# Tuning a minibinder against CarD

The starting design is a 68-residue minibinder that lays two helices against the strands and neighbouring loops of CarD, a bacterial transcription factor that binds RNA polymerase. Every structure and outcome described here is computed, not measured.

Target sequence: MFKNFRVGDMTVYPTQGVAEVLGIESREVAGNQTTFYMLRLIDSDRRIMIPLNKALSVGLRQVISEDEVQAVMGLLKTKPAKLTRQNWNRRYRGYLDKLKTGSLYDVAEVLRDLYLLRYEKPLSFGEKRLLDTARELLTTEISVATSADMKGIQDEIDDIFPPPEYELQAAAKNAEEDSTPSKKS

Starting binder: QSLREYEEVEILRQILATLRLFRAPIDPDEARRYRALLERSGASEAYKRENRAVIDENYEVYLEEQRQ

Predicted complex (target, then binder):
């Protein structure tokens, strides 16, 4: 059952992240008294108005529980249930559709899939942006849900998905160019 | 009063932008009321044309959901 938010509550606005409810205001719009949530995205400080009767349709939801955090982190460690080879445009649209659902489980699936794709080939610029977006959405909400440091959560995710060989080779090349004897001697 | 009209149309614009982004349905009563507000507003014809298209598109989402 959808629960109405109160001023000061943290809510999740799909694709945009965690928002604070700053106020609940009513105005007459198009002949009807309409009540709105006044939201502030915590990362960007952007303000958004959402009619209460549209909150469910746009996917506004509570921040996940700590038990759900454990489930989401566990999902990152699983293999995808289905793998289809699709061209980039169809995969990109599929990822966007998942992000728009507002489910952190869907966000985690997008993040996992992009990390796994990274092992097959370097990600394109668009794929890197999607990965960064999914990663930020996941870490921000988990940080709010657990009151934990974002860096620690990011490190945990990075430990699940170690860098592919070609990234290690690139890093080794850069270290050789910049390298000095690593220990004092 | 004209201040209230600007505010009301601006709120409608924000509603429509959000609904378009998430493909949220607009039911028949909302569509009728939003169209009426949009058309009687002092907004430019280009603005009206654009937002009329949003209302139509999201009303189509409603119709699709009724068919399922």
């Amino acid at each position: 059952m959808f629960k109405n938010f109160r001023v000061g509550d943290m809510t999740v606005y799909p694709t945009q992240g965690v928002a604070e409810v700053l106020g609940i205001e009513s105005r007459e719009v198009a002949g009807n008294q309409t009540t709105f949530y006044m939201l502030r995205l915590i990362d960007s400080d952007r303000r958004i108005m959402i009619p209460l009767n549209k909150a469910l349709s746009v996917g506004l939801r509570q921040v996940i529980s700590e038990d759900e955090v454990q489930a989401v982190m566990g999902l990152l460690k699983t293999k995808p249930a289905k793998l289809t080879r699709q061209n980039w445009n169809r995969r990109y649209r599929g990822y966007l559709d998942k992000l728009k659902t507002g489910s952190l489980y869907d966000v985690a699936e997008v993040l996992r899939d992009l990390y796994l794709l990274r092992y097959e080939k370097p990600l394109s610029f668009g794929e890197k942006r999607l990965l960064d977006t999914a990663r930020e959405l996941l870490t921000t909400e988990i940080s709010v849900a657990t009151s934990a440091d974002m860096k620690g959560i990011q490190d945990e995710i990075d430990d699940i998905f170690p860098p592919p060989e070609y990234e290690l080779q690139a890093a080794a090349k850069n270290a050789e160019e910049d390298s000095t004897p690593s220990k004092k001697s | 009063q004209s201040l209230r009209e600007y505010e009301e149309v601006e709120i409608l614009r924000q509603i429509l932008a959000t609904l378009r982004l998430f493909r949220a349905p607009i039911d028949p009563d909302e569509a009728r009321r939003y169209r009426a507000l949009l058309e009687r507003s002092g907004a430019s014809e280009a603005y009206k044309r654009e937002n009329r298209a949003v209302i139509d598109e999201n009303y189509e989402v409603y119709l699709e959901e009724q068919r399922q």

Helix 1 supplies most of the nonpolar contact. Its Ile11 sits among CarD's Arg27, Val29, Phe36 and Met49, Ile15 meets CarD's Phe36 and Pro51, and Phe22 rests against CarD's Tyr13, Pro14 and Val58. The binder's Leu19, Pro25 and Glu30 gather around target Lys54, while Arg33, Tyr34 and Leu37 of helix 2 cover target Ala30. Near the binder's N-terminus, Glu7 forms a salt bridge with target Arg27, and Glu8 hydrogen-bonds to the backbone of target Ala30.

Each round mutates the incumbent, the best design so far, and is judged against it. Mutation names always refer to the binder.

## Round 1: Pro25Glu/Ile26Tyr

Pro25Glu/Ile26Tyr ranks lower than the starting design. Both positions lie in the loop after helix 1, where the Pro25 backbone hydrogen-bonds to CarD's Lys54 and Ile26 only grazes that lysine. The variant cannot be placed reliably on the target, so its contacts are unknown, and neither mutation can be blamed alone.

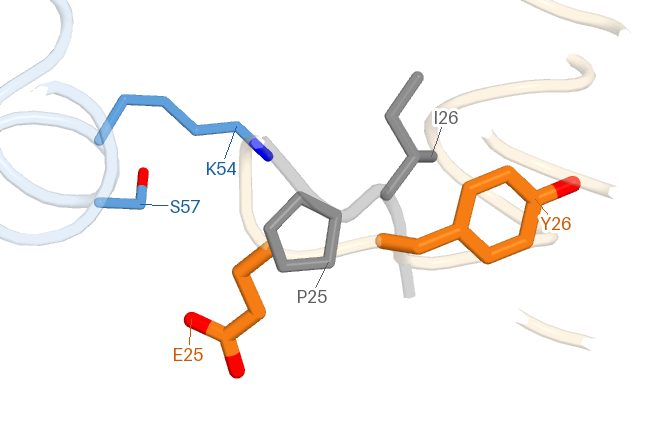
Pro25Glu/Ile26Tyr near CarD's Lys54 and Ser57, with old side chains in gray, new ones in orange and target residues in blue. In every panel, a dashed line is a polar contact in that particular model; only those that persist from model to model count as bonds in the text.

## Round 2: Pro25Phe

On its own, Pro25Phe also ranks lower, with no dependable binding geometry. The original bond to target Lys54 uses a backbone carbonyl, which phenylalanine has too. Proline's contribution may therefore be its rigidity, holding the loop so that the carbonyl faces the lysine.

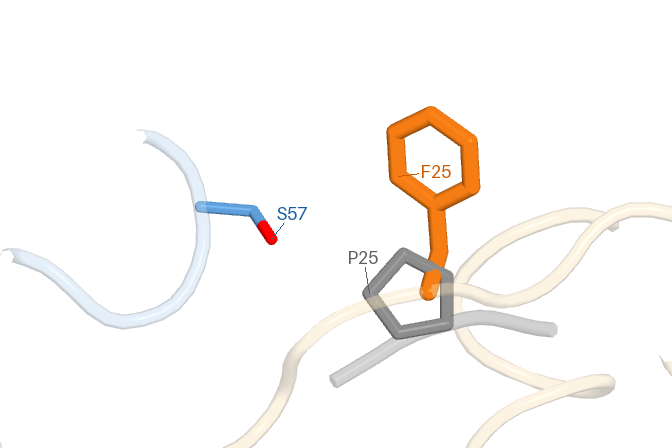
Pro25Phe beside CarD's Ser57.

## Round 3: Ile11Glu

Ile11Glu lowers the ranking. Isoleucine on helix 1 fits against CarD's Val29, Phe36, Met49 and Arg27, whereas the glutamate variant has no clear placement. Burying a carboxylate in this largely hydrophobic patch probably costs more than the nearby arginine could repay.

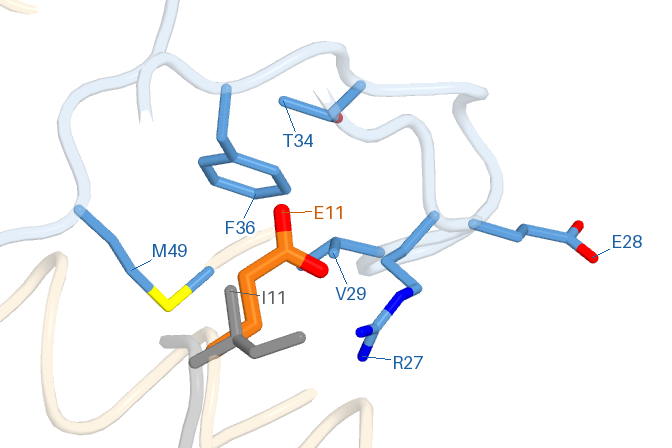
Ile11Glu laid onto the earlier design's pose, among CarD's Arg27, Val29, Phe36 and Met49.

## Round 4: Leu21Trp/Phe22Val

The pair Leu21Trp/Phe22Val ranks below the incumbent. At the end of helix 1, Leu21 has no lasting contact with CarD, while Phe22 covers the target's Tyr13, Pro14 and Val58. The variant's position is uncertain. Valine may be too short to replace the ring, though the bulky tryptophan could also be responsible.

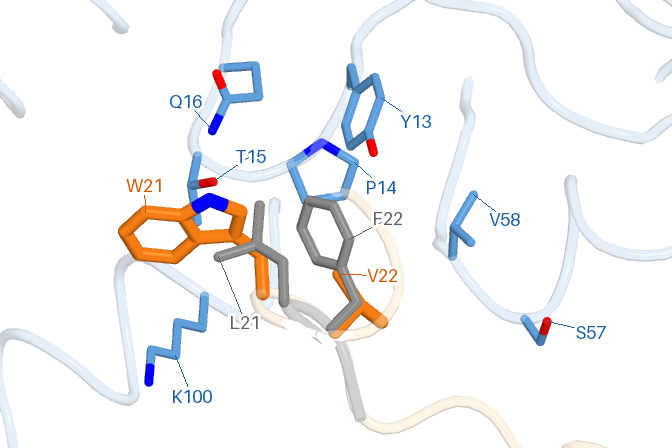
Leu21Trp/Phe22Val with CarD's Tyr13, Pro14, Thr15, Gln16 and Val58.

## Round 5: Ile11Gln/Phe22Tyr

With Ile11Gln/Phe22Tyr, the design again ranks lower. Both mutations add polar groups to nonpolar contacts on helix 1, one facing target Phe36 and Met49, the other target Tyr13 and Val58. No trustworthy complex emerges, and this round cannot separate their effects.

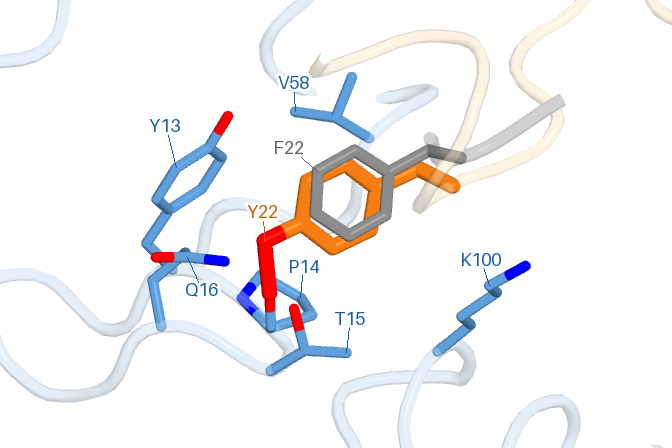
The Phe22Tyr mutation of this pair, near CarD's Tyr13, Pro14 and Val58.

## Round 6: Phe22Tyr

Phe22Tyr alone ranks lower. Adding a hydroxyl to the ring that lay against CarD's Tyr13, Pro14 and Val58 is enough to leave the binder without a well-defined seat. A reasonable inference is that the ring tip has little room, or no partner for a polar group.

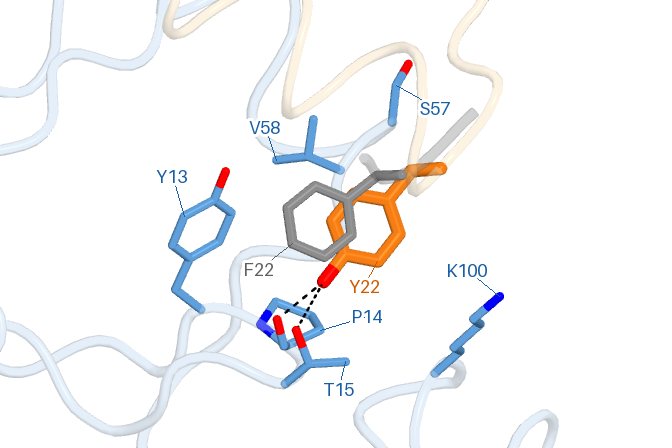
Phe22Tyr with CarD's Tyr13, Pro14, Ser57 and Val58.

## Round 7: Phe22Asn/Arg33Phe

The ranking is lower for Phe22Asn/Arg33Phe. Asparagine removes the aromatic ring beside target Tyr13, and phenylalanine on helix 2 cannot reproduce the arginine's hydrogen bond to the backbone of target Ala30. Either loss could matter, but the modelled arrangement is too uncertain to show new contacts.

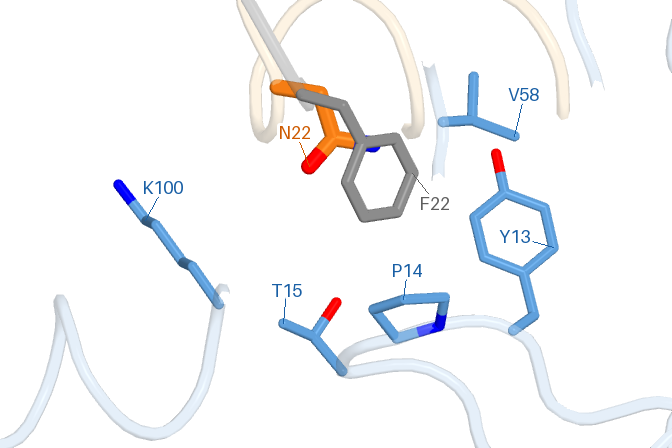
Phe22Asn alongside CarD's Tyr13, Pro14 and Val58.

## Round 8: Glu30Asp

Glu30Asp ranks lower despite conserving the charge. From helix 2, Glu30 hydrogen-bonds to CarD's Asn53 and forms a salt bridge with its Lys54. Aspartate is one methylene shorter and yields no convincing placement, which suggests that reach matters here as well as charge.

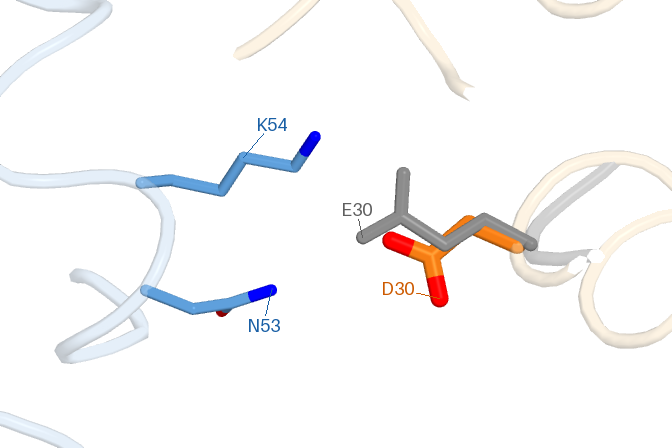
Glu30Asp superimposed on the earlier design's pose, beside CarD's Asn53 and Lys54.

## Round 9: Leu19Glu/Phe22Tyr

Leu19Glu/Phe22Tyr ranks lower, so the starting design remains the incumbent. Leu19 of helix 1 lies against target Lys54. A glutamate could in principle pair with that lysine, but no reliable complex is predicted. Since Phe22Tyr is already harmful alone, little can be concluded about Leu19Glu.

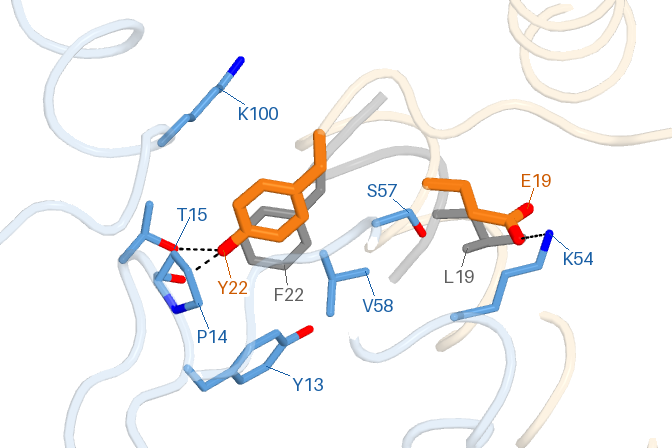
Leu19Glu/Phe22Tyr with CarD's Tyr13, Pro14, Lys54 and Val58.

## Round 10: Phe22His/Leu37Phe

Phe22His/Leu37Phe ranks far higher and becomes the incumbent. His22 keeps a ring against CarD's Tyr13 and Val58 while adding hydrogen bonds to that tyrosine and to the valine's backbone. On helix 2, Phe37 covers target Ala30 as leucine did. Elsewhere, binder Glu8 gains contact with target Glu28, and binder Arg33 loses its bond to the target Ala30 backbone.

Histidine plausibly suits this site because it offers polar atoms within a compact ring, without tyrosine's extra length. The broader Phe37 may contribute too, and neither mutation is tested alone.

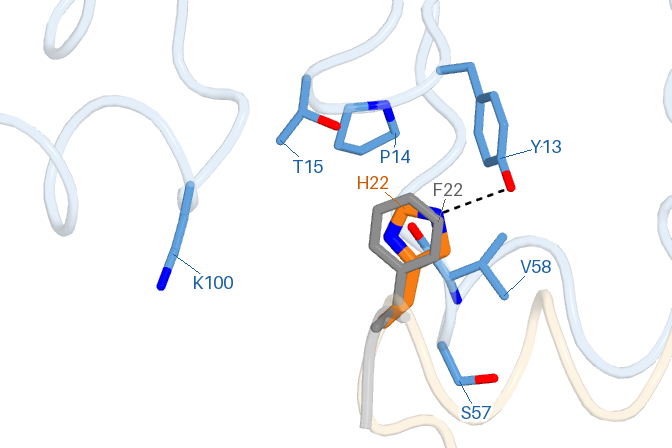
Phe22His among CarD's Tyr13, Pro14, Ser57 and Val58.

## Round 11: Ile11Val

Ile11Val ranks lower than the new incumbent. Valine still meets CarD's Val29, Phe36 and Met49 but no longer reaches its Arg27, while binder Leu12 picks up contact with target Val29. Isoleucine's extra carbon seems to help fill this patch, so hydrophobic character alone is probably insufficient.

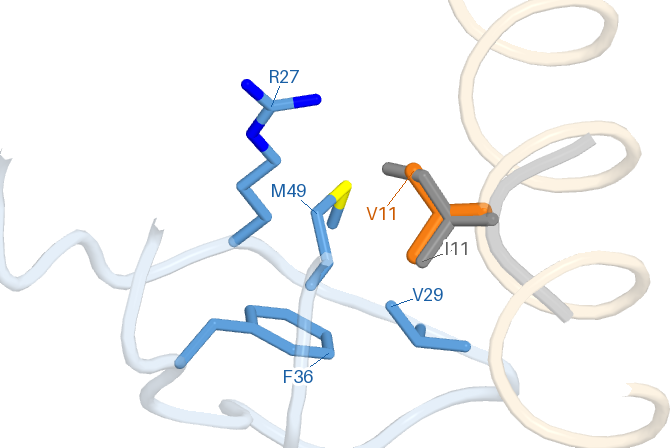
Ile11Val with CarD's Arg27, Val29, Phe36 and Met49.

## Round 12: Thr18Val/Leu21Glu

Thr18Val/Leu21Glu moves the design higher, and both helix 1 mutations are kept. Thr18 only skims CarD's Tyr13, Ile50 and Val58, whereas Val18 settles against target Val58. Leu21 brushes target Gln16, whereas Glu21 hydrogen-bonds to both Thr15 and Gln16 of CarD. Binder His22 gives up its bond to the target Val58 backbone.

Each new side chain appears to match its surroundings, with a methyl replacing a hydroxyl beside a nonpolar residue and a carboxylate facing hydrogen-bond donors. Their separate shares are unknown.

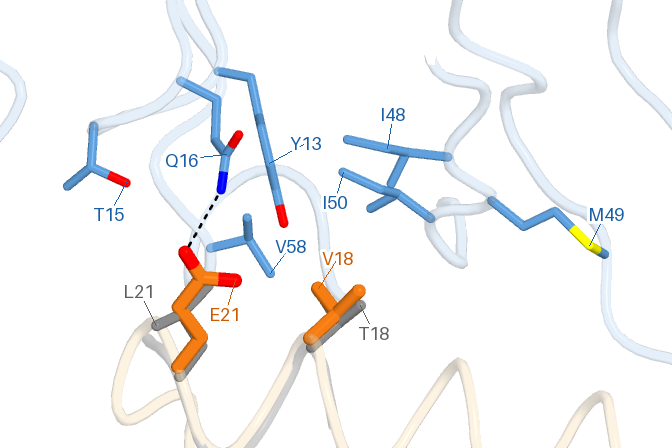
Thr18Val/Leu21Glu with CarD's Tyr13, Thr15, Gln16, Ile50 and Val58.

## Round 13: Glu7Ser

Glu7Ser ranks higher and is carried forward. In the incumbent, Glu7 of the N-terminal loop no longer holds its original salt bridge to CarD's Arg27, and serine makes only glancing contact there. The larger changes lie nearby: binder Leu3 now rests against target Glu25 and Ser26, with a backbone hydrogen bond to the former, and binder Glu8 no longer sits close to the like-charged target Glu28. The benefit may be indirect, with a small neutral residue letting the loop settle along the target strand.

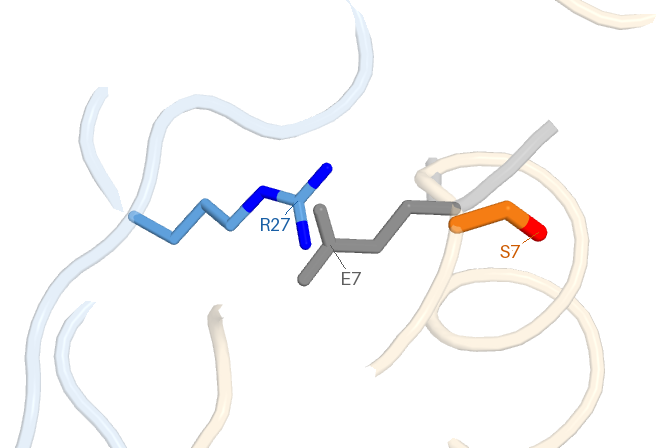
Glu7Ser beside CarD's Arg27.

## Round 14: Tyr34Lys

Tyr34Lys ranks far lower. The tyrosine on helix 2 lies against CarD's Ala30, which lysine hardly reaches. Hydrogen bonds also disappear from binder Glu21 to target Gln16, from binder Glu30 to target Asn53, and from binder Arg33 to the target Ala30 backbone, a bond the incumbent had regained. Such scattered losses suggest that the ring helps set the binder's overall position.

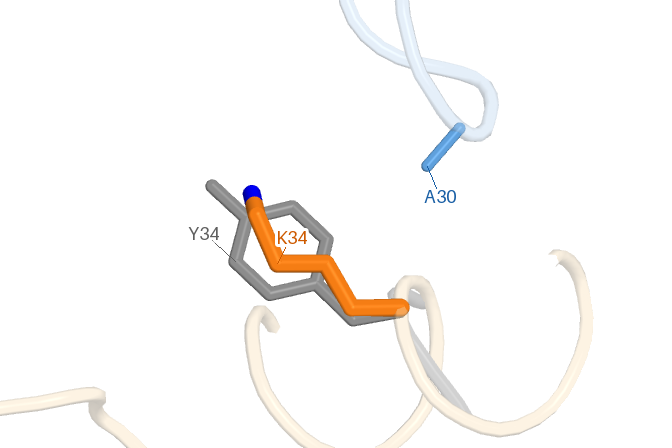
Tyr34Lys next to CarD's Ala30.

## Round 15: Ala24Thr/Arg33Val

A far lower ranking follows Ala24Thr/Arg33Val. Loop residue 24 shifts its contact from CarD's Ser57 to its Lys54. Arg33 bonds to the target Ala30 backbone and leans on target Asn32, but Val33 scarcely meets either. Helix 1 loosens as well: Glu8 and Ile11 lose target Val29, and Ile15 loses target Pro51. Either mutation, or both, may displace the binder.

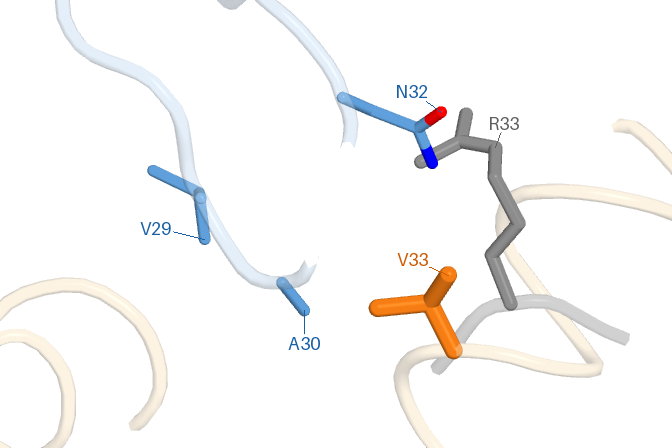
Arg33Val with CarD's Val29, Ala30 and Asn32.

## Round 16: Tyr6Gly

Tyr6Gly leaves the design ranked lower. In the N-terminal loop, Tyr6 rests on CarD's Met49 and makes a backbone hydrogen bond to its Arg27, while glycine holds no persistent contact. Binder Leu3 also loses target Ser26 and Phe36 and its backbone bond to target Arg27, although binder Leu12 gains target Val29. Removing the ring and adding flexibility probably loosens the whole segment.

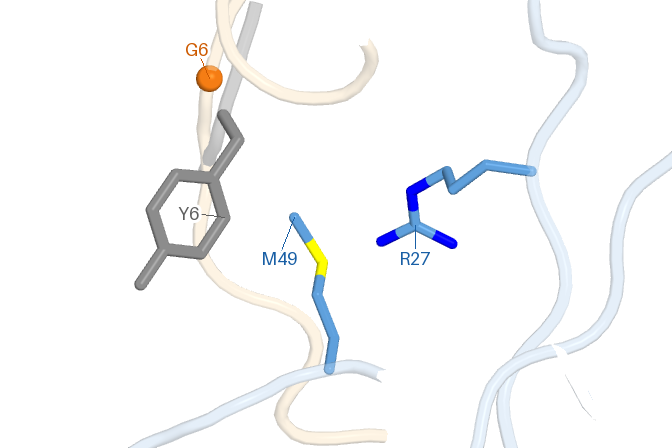
Tyr6Gly near CarD's Arg27 and Met49.

## Round 17: Tyr6Asp/Glu30Trp

Tyr6Asp/Glu30Trp ranks far lower, with no credible docking arrangement. Aspartate puts a charge where a ring covered target Met49, and tryptophan removes the carboxylate that engaged target Asn53 and Lys54. Both are plausible causes, consistent with the single mutations at these positions.

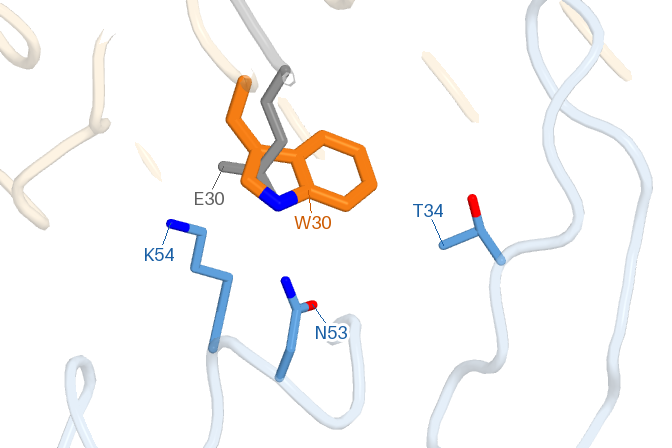
Glu30Trp with CarD's Thr34, Asn53 and Lys54.

## The final design

The best design is the incumbent from round 13, carrying Glu7Ser/Thr18Val/Leu21Glu/Phe22His/Leu37Phe. It ranks far higher than the start, and its interface is predicted with confidence.

Final binder: QSLREYSEVEILRQILAVLREHRAPIDPDEARRYRAFLERSGASEAYKRENRAVIDENYEVYLEEQRQ

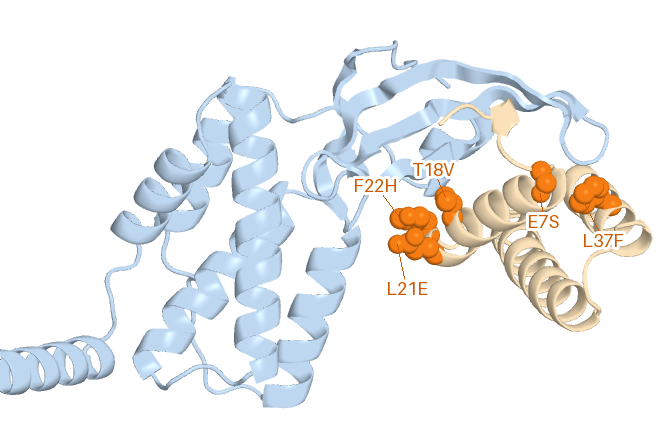
The whole final complex, with CarD in pale blue, the binder in pale orange and side chains that differ from the start as orange spheres.

## What CarD wants from a binder

The predictions favor a hydrophobic face on helix 1, with Ile11 and Ile15 covering the region around CarD's Phe36, and Val18 against its Ile50 and Val58. Position 11 prefers isoleucine to either a shorter or a charged side chain. At the helix end, the favored design has Glu21 bonding to target Gln16 and the compact, polar ring of His22 beside target Tyr13. Val18, Glu21, His22 and Phe37 are each supported only as half of a pair.

Around CarD's Asn53 and Lys54, the models favor proline at binder position 25 and a full-length glutamate at 30. Over target Ala30, they favor a hydrogen-bonding arginine at binder position 33 and aromatic rings at 34 and 37. The binder's N-terminal loop does best lying along the target strand from Glu25 to Arg27, held by Leu3 and Tyr6, with a small neutral serine at 7.

The clearest changes to avoid, each predicted to hurt on its own, are glycine at binder position 6, glutamate or valine at 11, tyrosine at 22, phenylalanine at 25, aspartate at 30 and, above all, lysine at 34.